# Minibinder design against dCTP deaminase

A phenylalanine in a surface loop was the landmark of this site on dCTP deaminase from Pseudomonadota, offering an aromatic ring for a binder helix to lie against. A script made changes to a 78-residue minibinder, testing each on the best design so far, called the baseline. All structures and outcomes were computed, and no binding was measured at the bench.

Target sequence: MSVIGHDNLISLLDREAMEERLIITPLLNRDLQVNEASVDIRLGNDFIVTRRGNLAKLDPASQDVREHRYQTKHFVNFKECFYLHPQELVLAGTLEHFRLPVDVAATVTSRSKWGRAGLVIATATAVHPGFCGTITLELLNLGEVPLVLYPGTSVAQIVFFQCEGGAPYDGDMAHKTGAHFAGLTTDRKMTDREFWLSK

Starting binder: MSSKKKELYDKLESEMFDLLNAFFKAIREKKESGESDIVEVNASKVRRLTKELDIDYEDTIFWFEAKLKEQGLELKLV

Computed backbone of the complex, before any changes:
């Protein structure tokens, strides 16, 4: 397994055969976003906030958690901002939609500027071979002051790897747009409603 | 990347964000009114900048058309 560097990333993005192509859409500034061994990726417009009020505990198997009763979706326009408070965890979708070939996997991490400001992507989000959709980022502020987040800001970078014997990804996150209630829902299709989150 | 090219990309980014905001606004307005299935937005500034940068903006716009179509809406660029 090796990291896919700049020239090989360009080759994957330009691959004529669709099933072999790495698709990143929109890629608003390819010259800036494709780095030596990663691609900068941008915040989308959707943020999912956990409600703190009446919740005494979180049981991942409970009906309330499976129905997202602890979470509220917020839509933020471009050129407007979202405040991520200290010790707050929020989910945010990427602006970019990804389609990975079956032999390409990825992981997501903070960019250095944001990491030094206290922004942590709480899981090294594993992106399975053949993944198709937006990536949900788990954003955590470990700093002492609120962080200002603008939709379209490149807060993360994605590193791609060659992966042998991969299978197409077909999980809860497949074909979804915007921020998603990740990992705690049962079988559901990507819908037009999810594309228009908070509209 | 040259300083001029960077300025053009920065301007394109800003105009694309304004275009996307107009998309989201028009869609919200149609859901409230229910009067038409056509979402009309002005893409003239984006079109001009992508031409100057010699890039194909059709891939970006086609993506939005596909997303609108999933909701039973049709895109009209002016």

At the start, binder F17, L20 and N21 gathered around that phenylalanine, target F78, while M16 and F17 covered target L28. On the same first helix, binder K5, E13 and D18 formed salt bridges with target D31, R42 and K79, respectively. From the third helix, binder W63 rested against target T25 and H97.

## Round 1: F62W

F62W left predicted affinity about the same. Binder F62, in the third helix, had made no consistent contact, whereas the larger tryptophan reached target F195, W196 and K199 as the binder repositioned. The added contact brought no net benefit, and the starting design remained the baseline.

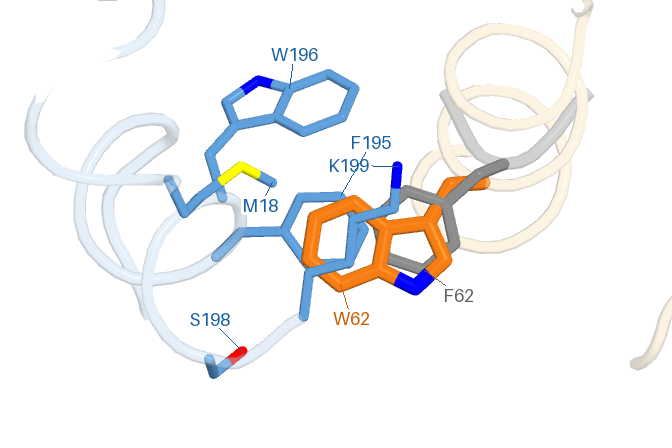
F62W near target F195, W196 and K199, with the old binder overlaid on the new pose and the old side chain gray, the new one orange and target residues blue. Dashes in these pictures mark polar contacts in a single prediction; the description keeps to bonds found in a majority of the models.

## Round 2: K76R

The calculation was indifferent to K76R. Neither lysine nor arginine engaged the target from this position in the binder's second strand, and the swap preserved the positive charge. It was not kept.

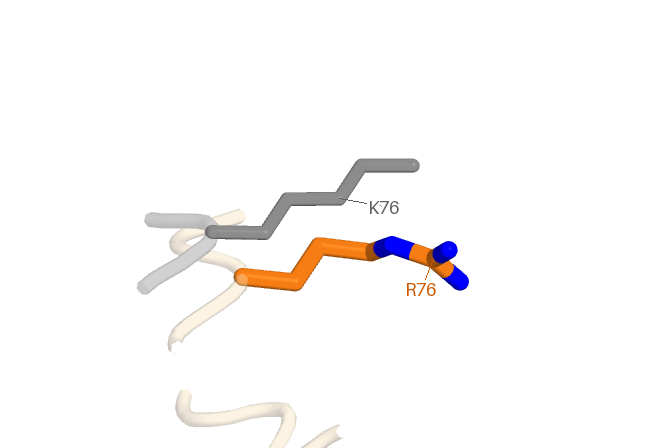
K76R, with no target residue near enough to draw.

## Round 3: K31R

K31R also performed on a par with the baseline in silico. At this position in the binder's first helix, arginine's broader charged group found no lasting partner, just as lysine had found none. The lysine stayed.

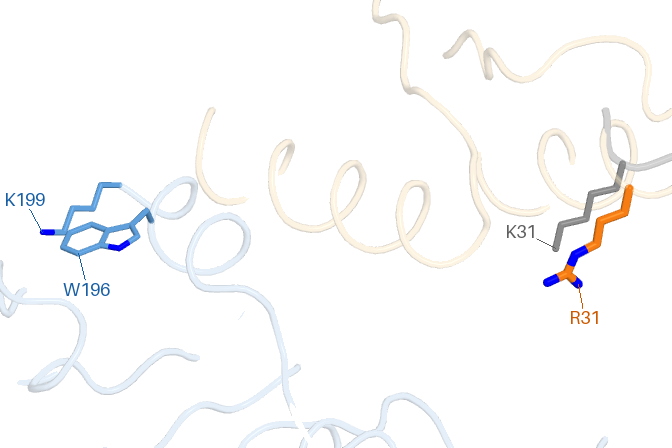
K31R, shown with target W196 and K199.

## Round 4: G72A

G72A was expected to enhance affinity and became the baseline. Neither residue in this binder loop touched the target, but the binder settled differently: F17 gained contact with target K79, and Y57 lay against target L28 and hydrogen-bonded to its backbone. Alanine allows fewer backbone conformations than glycine, so it may have acted indirectly by restraining the loop.

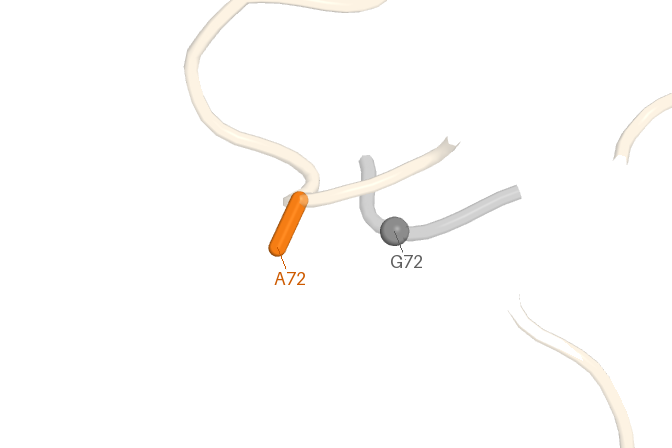
G72A, with no target residue within drawing range.

## Round 5: K51R

K51R underperformed the new baseline in silico and was dropped. This position in the binder's second helix had no persistent target contact with either side chain. The binder moved, but the contacts did not explain the decline.

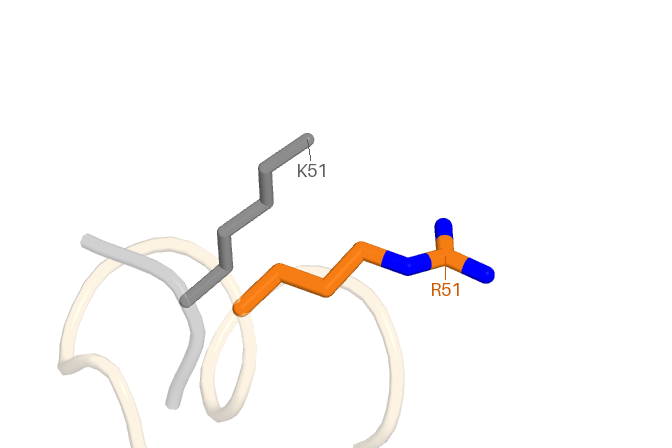
K51R, without any target residue close enough to show.

## Round 6: K31F

The calculation disfavored K31F, so it was discarded. Like the lysine and arginine before it, the phenylalanine stayed unengaged. In an altered pose, binder R28 met target F75, but Y57 lost its hold on target L28 and binder D59 lost a salt bridge with target R21. Those distant losses may have accounted for the result.

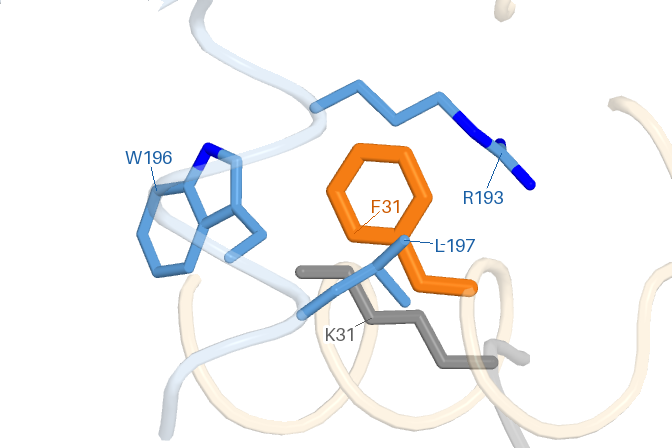
K31F, shown with target R193, W196 and L197.

## Round 7: A66L

A66L was expected to reduce affinity and was not retained. In the binder's third helix, alanine had only grazed target H97 and T177. Leucine pressed against H97, but the binder shifted, separating Y57 from target L28 and D59 from target I23. The extra bulk may have gained local contact at the expense of the wider fit.

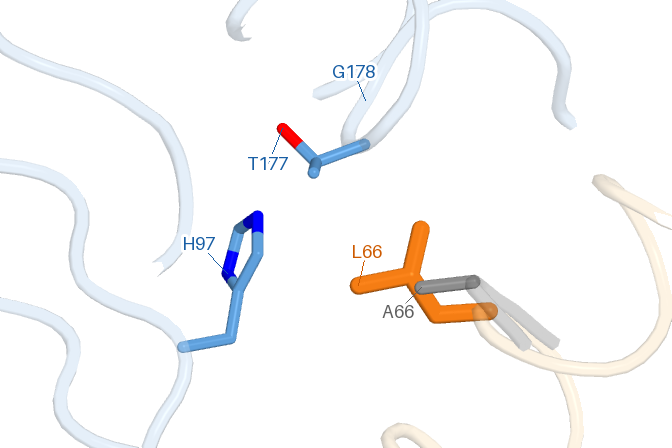
A66L near target H97, T177 and G178, with the old binder superimposed on the new pose.

## Round 8: F62Y

F62Y fell short of the baseline in silico, and phenylalanine stayed. By then, binder F62 sat against target M18 and I23. Tyrosine contacted target W196 instead, with the binder reoriented. Its hydroxyl may have been poorly suited to the nonpolar methionine and isoleucine surface.

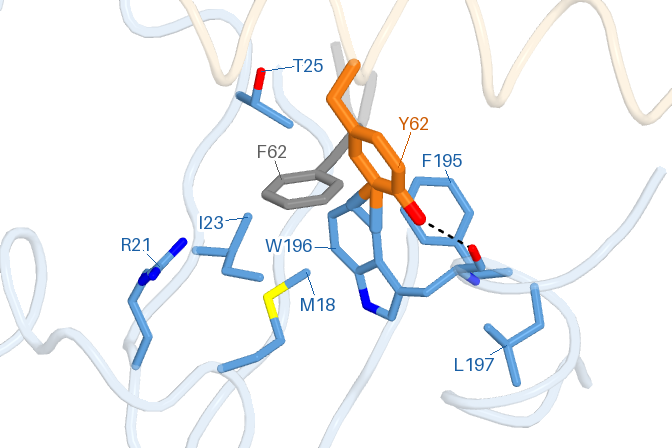
F62Y among target M18, R21, I23, T25 and W196.

## Round 9: Q71G

Q71G was disfavored by the calculation and set aside. On this baseline, neither residue held a target contact, yet the binder moved, pulling Y57 off target L28 and D59 off target I23. Glycine tends to destabilize helices and may have loosened the end of the binder's third helix.

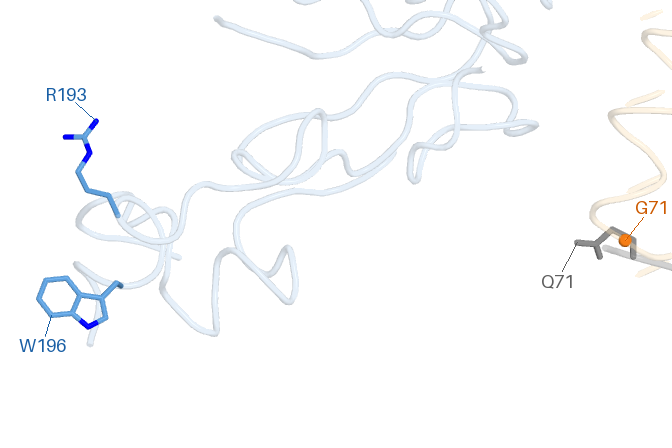
Q71G, shown with target R193 and W196.

## Round 10: F24Y

Predicted affinity hardly changed with F24Y. Both rings lay against target N45 and F75 from the binder's first helix, despite some movement of the binder. This patch appeared to tolerate a hydroxyl without rewarding it, and the baseline stood.

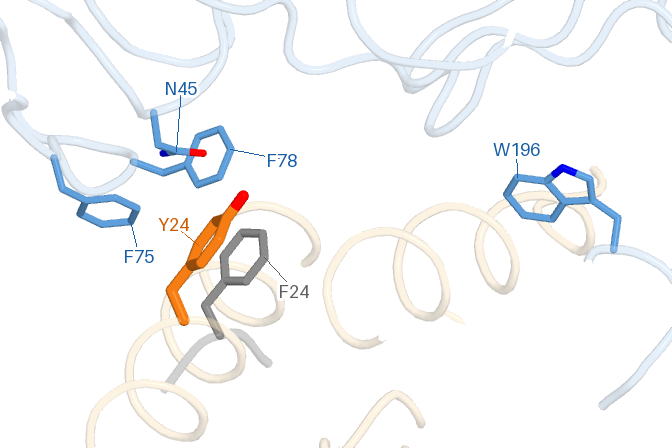
F24Y beside target N45, F75 and F78.

## Round 11: Y9N

Y9N outperformed the baseline in silico and was carried forward alongside G72A. In the binder's first helix, tyrosine had contacted target N29 and D31 and hydrogen-bonded to D31, while the smaller asparagine only brushed N29.

As the binder resettled, I55 reached target L28 and F62 reached target H97. Binder Y57 let go of L28, and F17 parted from target K79, so the contacts gained in round 4 were evidently dispensable. Removing the bulky ring may have allowed a better overall fit.

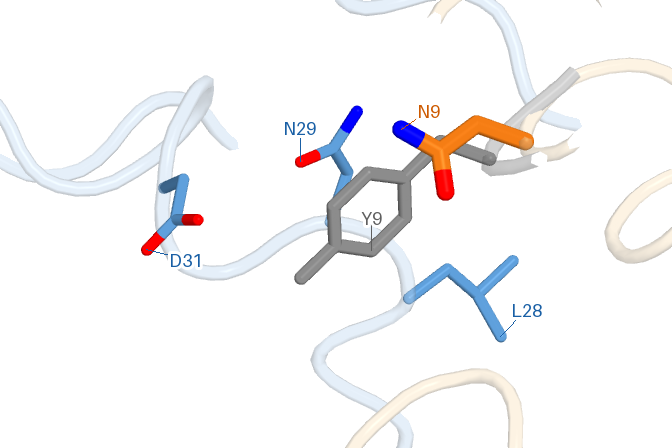
Y9N beside target L28, N29 and D31.

## Round 12: F62W

Retried on the new baseline, F62W again made little difference to predicted affinity. Phenylalanine had touched target M18 and H97, whereas tryptophan spread across I23, H97, R99 and C132. Binder I55 also picked up target L27. The broader footprint gave no computed advantage, and the change was not adopted.

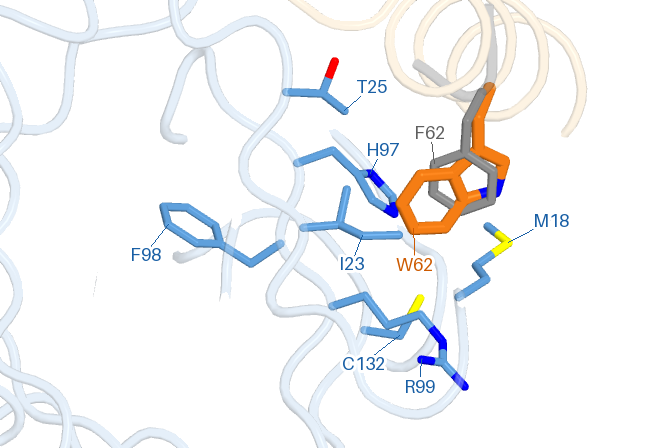
F62W among target M18, I23, H97, R99 and C132.

## Round 13: L19F

L19F came out about level in the calculation and was not kept. Neither hydrophobic side chain engaged the target from this spot in the binder's first helix. Binder M16 lost contact with target L28, apparently at little cost.

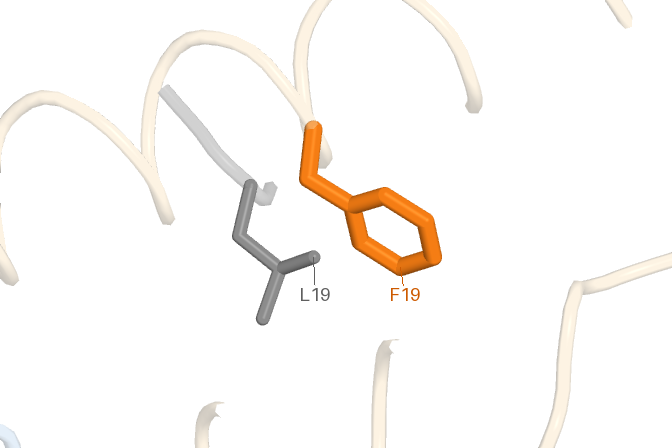
L19F, with no target residue near enough to appear.

## Round 14: F62M

F62M roughly matched the baseline in silico, leaving phenylalanine in place. The flexible methionine kept contact with target M18 and exchanged H97 for W196. Elsewhere, binder K69 met target F195 and D59 left target I23. An aromatic ring therefore seemed unnecessary at this position.

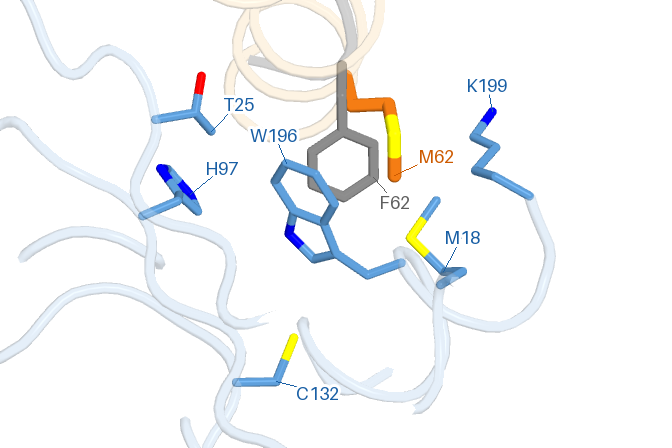
F62M among target M18, H97 and W196.

## Round 15: E13W

E13W was expected to reduce affinity sharply and was rejected. Binder E13 had both touched target L28 and formed a salt bridge with target R42. Tryptophan kept the L28 contact but could not supply the charge.

Binder K5 also lost its salt bridge with target D31, while M16 and D59 came away from target L28 and I23. New contacts from binder F62 to target I23 and from A66 to target H97 did not compensate. The lost charge pairs were a likely cause, though tryptophan's bulk may have contributed.

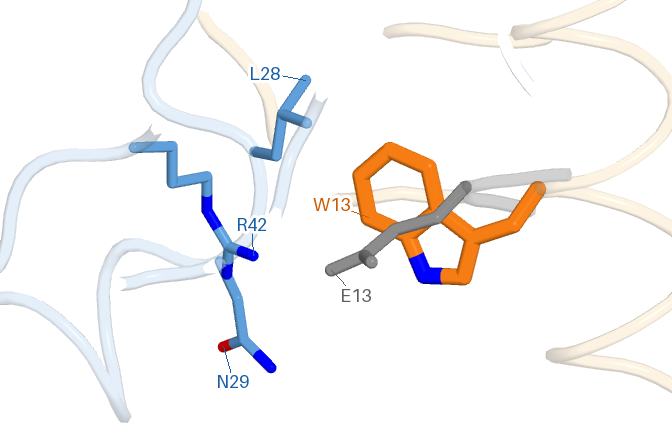
E13W beside target L28, N29 and R42.

## The final design

The best design combined G72A and Y9N. It far outperformed the starting binder in silico, and its interface was predicted with confidence.

Final binder: MSSKKKELNDKLESEMFDLLNAFFKAIREKKESGESDIVEVNASKVRRLTKELDIDYEDTIFWFEAKLKEQALELKLV

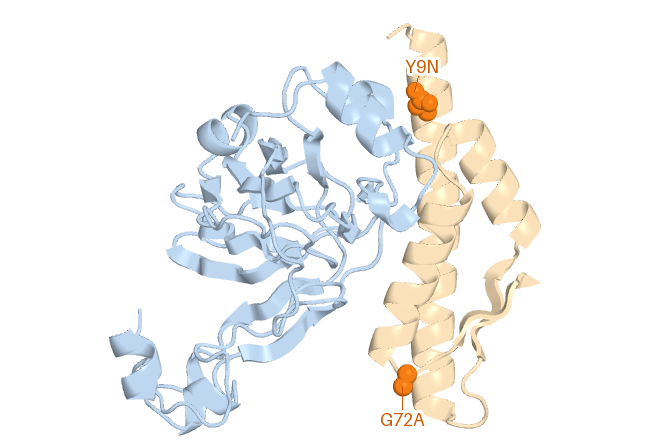
The whole final complex, with the target pale blue, the binder pale orange and side chains that differ from the start as orange spheres.

## What the predictions favored for this target

The preferred model covered two hydrophobic loop residues: target F78 with binder F17, L20 and N21, and target L28 with binder E13, M16, F17 and I55. Binder N21 also hydrogen-bonded to the F78 backbone. Either phenylalanine or tyrosine served at binder position 24, against target N45 and F75.

Complementary charges accompanied this packing, with binder K5, E13, D18 and D59 paired to target D31, R42, K79 and R21, respectively. The predictions strongly favored keeping glutamate over tryptophan at position 13, but the other pairs were not changed directly.

On the third helix, binder D59 and T60 hydrogen-bonded to target T25, W63 lay against T25, P26 and L95, and K67 and E70 met T177. Binder position 62 accepted phenylalanine, tryptophan or methionine, while tyrosine was disfavored on the baseline where it was tried.

The calculation preferred a small polar asparagine at binder position 9 and alanine at 72. It argued against leucine at 66, glycine at 71, phenylalanine at 31 and arginine at 51. Overall, predicted gains seemed to come from how the whole binder was seated, and simply enlarging a side chain at the interface did not help.